The target was a putative TetR family transcriptional regulator from Nitratireductor, possibly a single domain of it: MRTRDETLHKRRKSEILSAAAKCFAAKGVHQTSMQEICNTAAISAGALYRYFESKEAIIVALADEERAENAELIAHLATADDIVDGMCEAVPEIIAVLGNEQYGRLAIEIGAEATRNPAIAEVFGRNESELRGALVEAWSGDRNVAPSIRRSISKPQCS

The starting binder was a nanobody: QVQLVETGGGSVQAGDSLTLSCAASERPLFIRIVGWYRQVPGKEREPVAALEIRLGITNYADSVEGRFTISRDNAKNTMYLRMSSLKPEDTAVYYCAALYGPLGLDGYDYWGQGTQVTVSS

Backbone model:
Amino acid sequence: MRTRDETLHKRRKSEILSAAAKCFAAKGVHQTSMQEICNTAAISAGALYRYFESKEAIIVALADEERAENAELIAHLATADDIVDGMCEAVPEIIAVLGNEQYGRLAIEIGAEATRNPAIAEVFGRNESELRGALVEAWSGDRNVAPSIRRSISKPQCS
Amino acid sequence: QVQLVETGGGSVQAGDSLTLSCAASERPLFIRIVGWYRQVPGKEREPVAALEIRLGITNYADSVEGRFTISRDNAKNTMYLRMSSLKPEDTAVYYCAALYGPLGLDGYDYWGQGTQVTVSS
Repeated sequence: MRTRDETLHKRRKSEILSAAAKCFAAKGVHQTSMQEICNTAAISAGALYRYFESKEAIIVALADEERAENAELIAHLATADDIVDGMCEAVPEIIAVLGNEQYGRLAIEIGAEATRNPAIAEVFGRNESELRGALVEAWSGDRNVAPSIRRSISKPQCS
Repeated sequence: QVQLVETGGGSVQAGDSLTLSCAASERPLFIRIVGWYRQVPGKEREPVAALEIRLGITNYADSVEGRFTISRDNAKNTMYLRMSSLKPEDTAVYYCAALYGPLGLDGYDYWGQGTQVTVSS
């Protein structure tokens, strides 16, 4: 029932996640301490632990943020009349993500942590599987739209 | 690829209200924050209001808090700034912006071309 205190809570959570992502991108998950995240987010250790018990909890929350970001692409493709046009609209933003140096470093560092932590591997694997499944569905079309989608899907004219 | 266009500016009297609109040419993907900035000639552009899209969190400059409201209509890809109790000091060119930063990392932004708001005594 309370919404304003929930809004402040969400803001602080988001600030912590941003600070952690930057720390992980800069020096890696293993090498980053909770105290460094506190310092970067400009909060006390007590405040941080009210939101997240551990670095693992923070990484899982980053996976949830990535899932939310992927959902925007999935929704865009699911509502596109023409999959080629939908993809051409998304490509510049996808390229911007893939070319983001901090994002690339973060992905490498999380991947390294996933080799030793099955919980991390699972949540990021879920994200990849969901995105891949949505892309396959969009190209294949569902049974109610498949014939018209196949006729519309000629050779790509972009990128 | 996303283009932002502001509308709704104009000349009004002190105490009046205006609503600015910012339309996006396409549904923005991966945009984290949208906001309004303003610039008085000869000064730097300053933040006015911001909206964190996924969380619905708003933030306002002290000079406009309680008078201005930022909001968004996802169905129309349009953001709004409702300005009430306008003062001559609010006279400026108002810009909308969309800031992109995957997972809250540093990124880049999109800007509109601006719309003039003039408030007379």

The site was mostly helical. On the target, basic K10, R11 and K22 and acidic E65, E69, E72 and E93 accompanied nonpolar surfaces such as A21, V97 and the ring of Y103. All three binder loops, CDR1, CDR2 and CDR3, reached it. Residues are numbered sequentially along each chain, not by an antibody scheme. Every structure and outcome here was computed rather than measured.

## Round 1: P28I

We began with P28I in CDR1, which left the modelled interface about as good as before. The proline had only grazed target E93, while isoleucine rested against it. That closer contact brought no clear advantage, so the parent sequence, our best design so far, stayed unchanged.

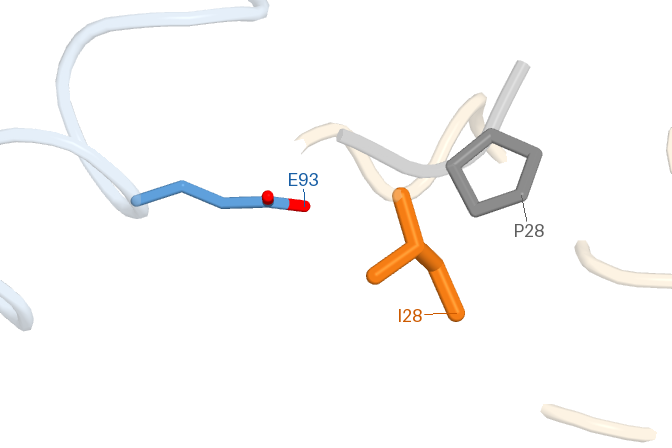
P28I beside target E93, with the old side chain gray, the new one orange and target residues blue. In every panel, a dashed line is a polar contact in that particular model; only those that persist from model to model count as bonds in the text.

## Round 2: L55Y+Y100L+P102V+G107V

With L55Y+Y100L+P102V+G107V, the modelled interface improved. In CDR2, Y55 kept the contact with target K10, added S14 and hydrogen-bonded to E65. In CDR3, L100 lay against target E93, whereas the tyrosine had covered A96 and V97.

Binder V102 kept target Y103 and exchanged N100 for E69 and V97. Binder V107 also reached target V97 and made a backbone hydrogen bond to N100, which glycine had scarcely met. The two valines plausibly gave this nonpolar patch a snugger cover, though no single substitution could be credited. All four entered the parent sequence.

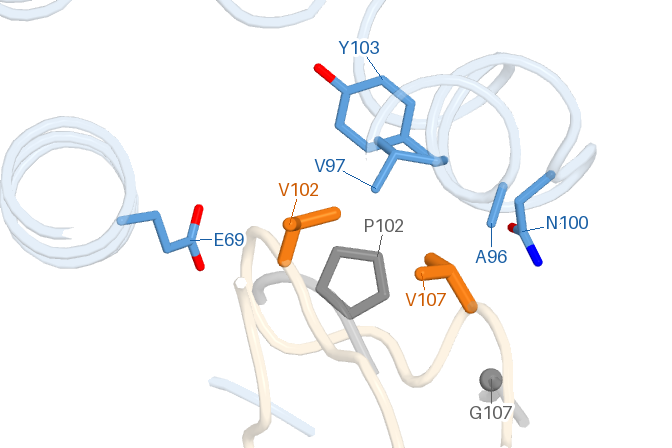
P102V+G107V with target E69, A96, V97, N100 and Y103.

## Round 3: F30I

The calculation disfavored F30I in CDR1, and it was dropped. The phenylalanine had spanned target E69, L73, E93 and V97, with its backbone bonded to E72. Isoleucine offered only a backbone hydrogen bond to E93. Although also hydrophobic, the shorter, branched side chain apparently could not cover the same surface as the ring.

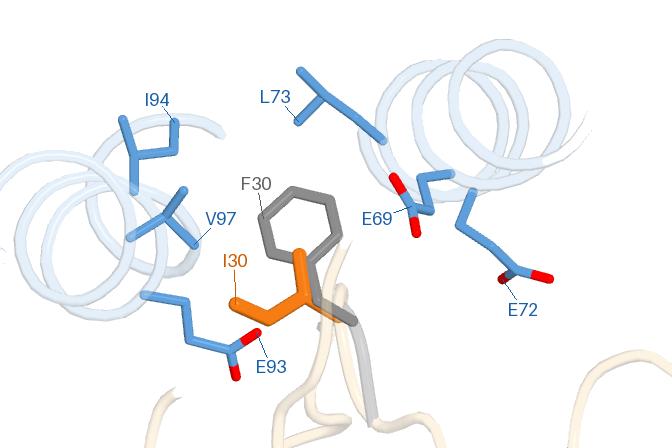
F30I among target E69, E72, L73, E93 and V97.

## Round 4: P28I

P28I returned on the updated parent sequence, and this time the modelled interface improved. Isoleucine again turned a glancing CDR1 contact with target E93 into packing. Elsewhere, binder I57 regained target T7, while binder E52 and R54 lost target S14 and A68, respectively.

The local gain matched round 1, so it could not explain the different result alone; the intervening substitutions presumably mattered. I28 was carried forward.

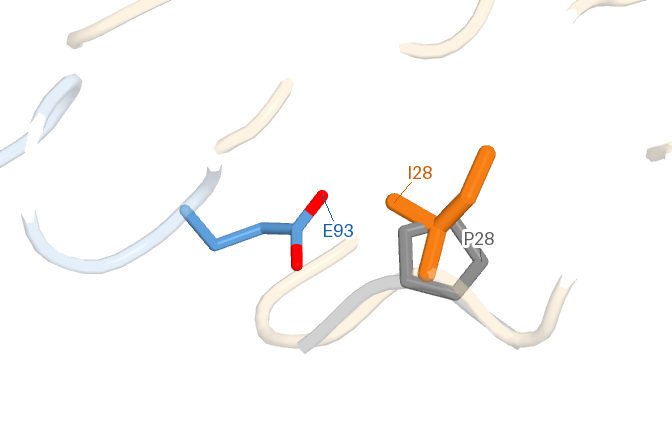
P28I next to target E93.

## Round 5: L100P+V102T

The modelled interface deteriorated sharply with L100P+V102T in CDR3, and neither was kept. Proline gave up the leucine's contact with target E93. Threonine hydrogen-bonded to target E69 and retained Y103 but lost V97, as did binder F30.

Threonine resembles valine in shape, with a hydroxyl replacing a methyl, so the new bond may have been a poor trade for nonpolar cover. Proline's constraint on the backbone could equally have been responsible.

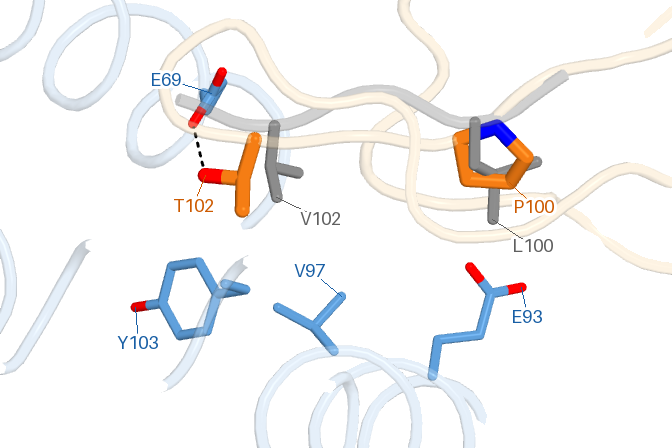
L100P+V102T with target E69, E93, V97 and Y103.

## Round 6: R27S+Y55E+L103F+D106L

R27S+Y55E+L103F+D106L, spread across all three loops, was disfavored by the calculation. Binder S27 lost the arginine's hydrogen bond to target T79 and most of its contact with H76. Binder E55 formed a salt bridge with target R2 but gave up S14 and a bond to the K10 backbone.

In CDR3, F103 exchanged target L62 for E66 and F124, while position 106 still only brushed target N100. The cost could not be assigned to one substitution, and the parent sequence stood.

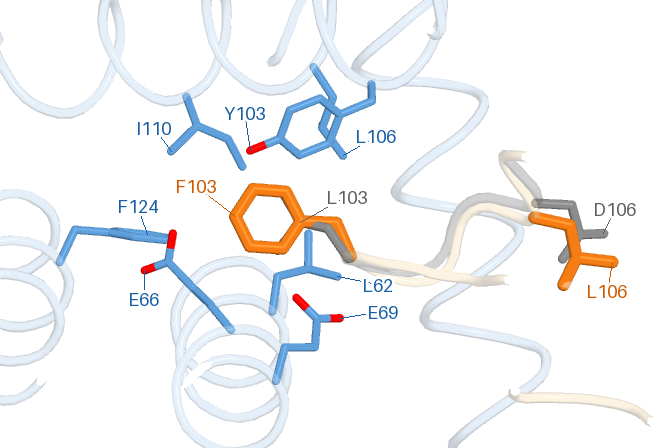
L103F+D106L near target L62, E66, E69, Y103, L106 and F124.

## Round 7: D106P

D106P in CDR3 made the modelled interface deteriorate greatly and was discarded. The aspartate had hardly touched target N100, and proline merely skimmed K22, N100 and Q102. Farther away, binder I28 lost target E93 and binder L103 gained E66.

These contacts did little to explain so large an effect. Proline restricts the backbone and removes its amide hydrogen, which may have disturbed the loop between binder L105 and V107.

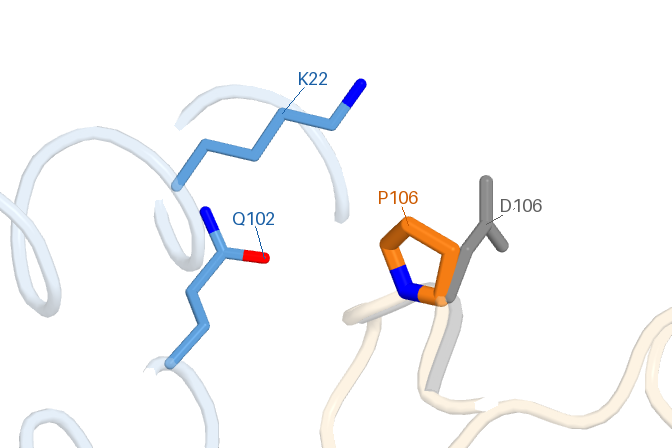
D106P beside target K22 and Q102.

## Round 8: R54H+L105S

The calculation strongly disfavored R54H+L105S. In CDR2, histidine lost the arginine's salt bridge with target E65. In CDR3, leucine had nestled among target A21, K22, Q102, Y103 and L106; serine retained only Q102 and added a hydrogen bond to N100. The whole binder also shifted on the target.

A small polar side chain probably left that largely nonpolar space underfilled, although the lost charge pair may have contributed. Neither substitution was retained.

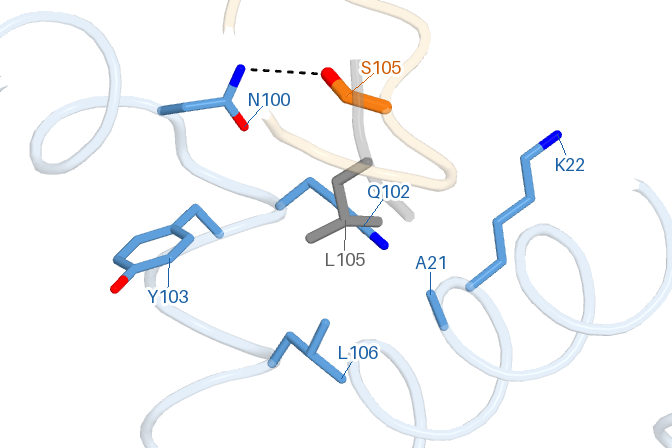
L105S among target A21, K22, N100, Q102, Y103 and L106.

## Round 9: I28Y+L29H+E52Y+G101K

Next came I28Y+L29H+E52Y+G101K, and the modelled interface deteriorated severely. In CDR1, Y28 barely reached target E93, while H29 hydrogen-bonded to target H76 and E93 but lacked the leucine's packing against E72, A90 and E93. In CDR2, Y52 lost the glutamate's salt bridge with target R11. In CDR3, K101 gained a hydrogen bond to target S18.

The new bonds seemingly could not repay the lost packing and charge pairing, and the whole set was dropped.

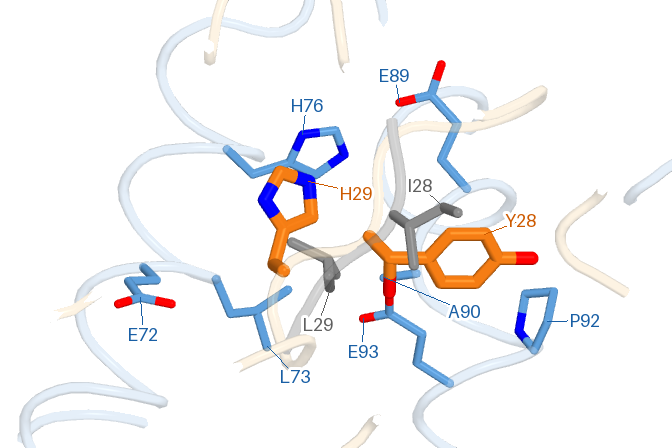
I28Y+L29H with target E72, H76, A90, E93 and their neighbors.

## Round 10: I57V

The calculation was essentially indifferent to I57V in CDR2. Isoleucine had touched target T7 and R11, whereas valine, one carbon smaller, reached only T7. This suggested that the extra packing against R11 mattered little. The parent sequence kept I57.

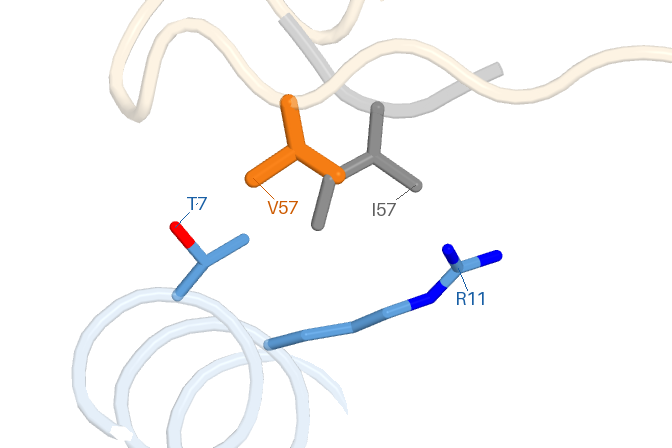
I57V beside target T7 and R11.

## Round 11: V34I+Y55S+V102P+V107G

V34I+Y55S+V102P+V107G was heavily disfavored by the calculation and set aside. Position 34 in CDR1 had no lasting target contact in either form. In CDR2, S55 replaced the tyrosine's contacts with target K10 and S14 by a backbone hydrogen bond to R2.

The CDR3 substitutions restored the starting residues, with P102 losing target E69 and G107 losing both packing and the bond at target N100. This fitted a useful role for the valines, but their removal could not be separated from the other changes.

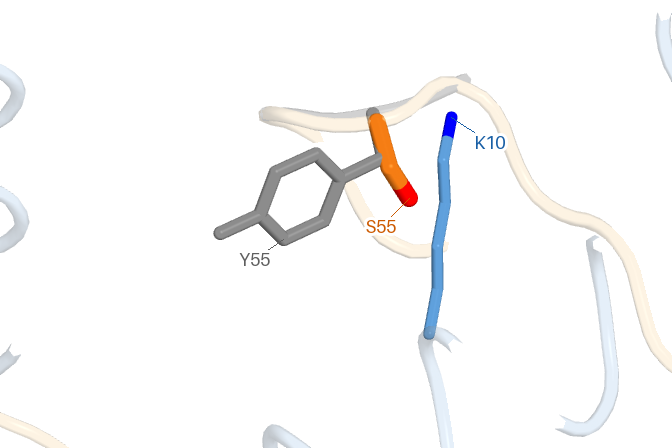
Y55S near target K10, with the old binder laid onto the new pose.

## Round 12: V34I+Y55L

The calculation favored V34I+Y55L, and both joined the parent sequence. In CDR1, I34 still made no steady target contact. In CDR2, the restored leucine kept packing against target K10 and S14 without the tyrosine's hydrogen bond. Binder R54 moved its salt bridge from target E65 to E69, and binder L103 gained target F124.

The tyrosine therefore appeared dispensable. The benefit may have come from a subtle resettling of the loops, caused by either substitution or both.

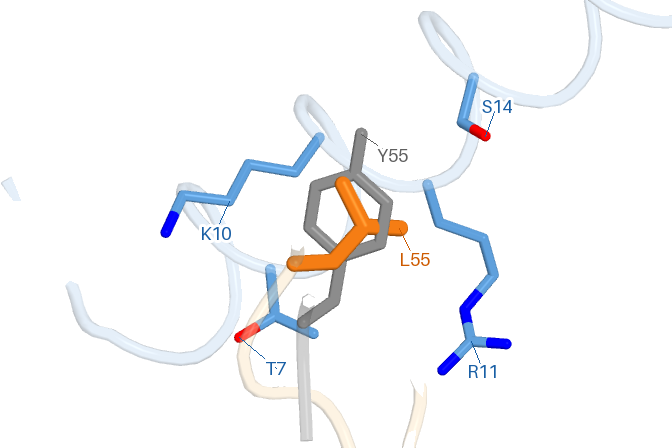
Y55L with target T7, K10, R11 and S14.

## Round 13: L100K+G104V

Under L100K+G104V in CDR3, the modelled interface deteriorated steeply. Locally, both looked attractive: binder K100 formed a salt bridge with target E93, and binder V104 kept its backbone bond to target S18 while adding packing against L17, S18 and E65.

However, binder I28 and F30 lost their packing against target E93, and binder E52 lost its salt bridge with target R11. Lysine may have drawn E93 away from CDR1, or valine may have strained a turn suited to glycine. Neither was kept.

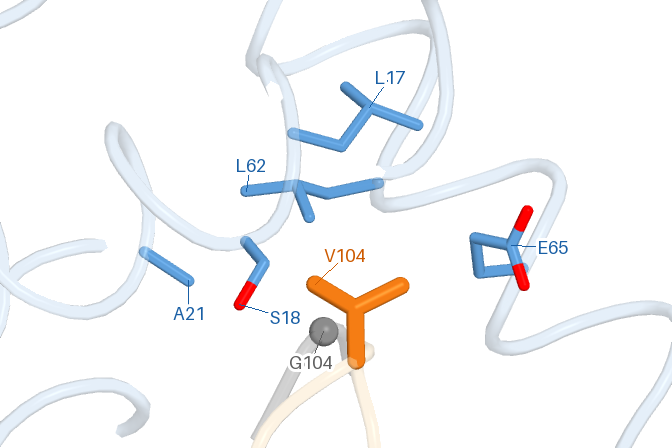
G104V among target L17, S18, A21, L62 and E65.

## Round 14: Y108R

Y108R in CDR3 made no appreciable difference to the calculation and was not adopted. Arginine leaned on target A96 as tyrosine had, although binder V107 lost target V97. The A96 contact apparently did not require an aromatic ring.

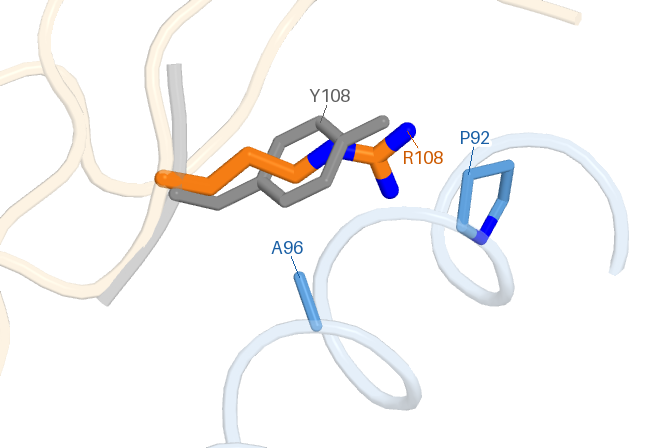
Y108R beside target P92 and A96.

## Round 15: F30H

With F30H in CDR1, the modelled interface deteriorated. Histidine preserved the contacts with target E69 and E72 and added a hydrogen bond to the E69 backbone, but no longer covered E93 or V97. Binder Y110 also lost its bond to target E93. Together with round 3, this suggested a need for a side chain both broad and hydrophobic, and F30 stayed.

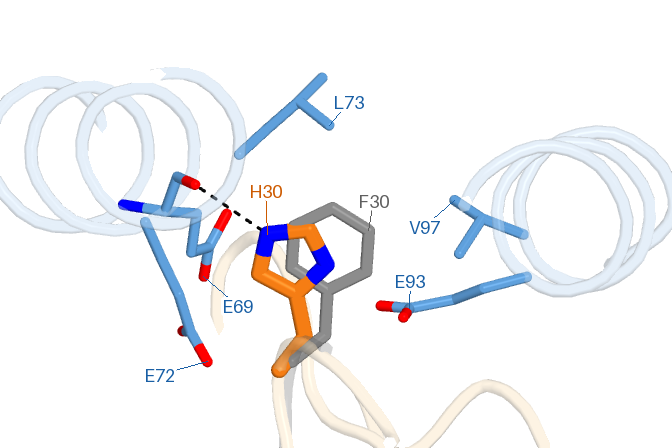
F30H among target E69, E72, L73, E93 and V97.

## The design and its lessons

The best design carried P28I+V34I+Y100L+P102V+G107V, and its confidently modelled interface was greatly improved over the start: QVQLVETGGGSVQAGDSLTLSCAASERILFIRIIGWYRQVPGKEREPVAALEIRLGITNYADSVEGRFTISRDNAKNTMYLRMSSLKPEDTAVYYCAALLGVLGLDVYDYWGQGTQVTVSS

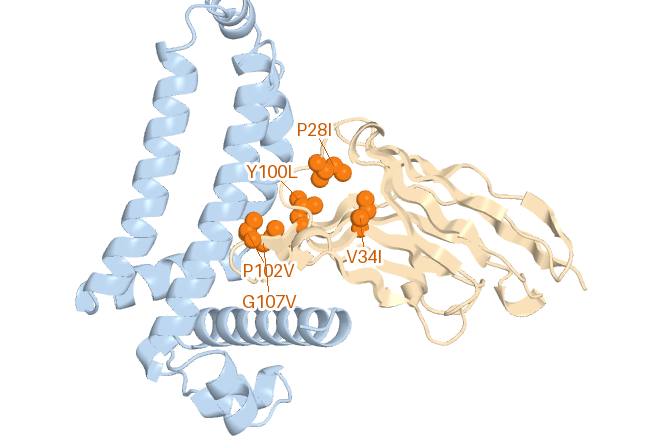
The whole final complex, with the target pale blue, the binder pale orange and side chains that differ from the start as orange spheres.

The predictions favored hydrophobic cover of this target's helices, including the carbon stems of their charged residues. In CDR1, that meant I28, L29 and F30 around target E93, with the clearest evidence for phenylalanine at 30. In CDR3, the favored design placed L100 against target E93, V102 and V107 over target V97, and L103 and L105 around target Y103 and L106, although these positions were tested only in combinations. CDR2 supplied complementary charges, E52 for target R11 and R54 for target E69, alongside nonpolar L55.

The calculation tolerated valine at binder position 57 and arginine at 108. It argued against smaller replacements for binder F30, against proline at 106, and against combinations that put proline at 100 or bulk at 104. Above all, it repeatedly disfavored designs that gained a hydrogen bond or salt bridge while surrendering established packing.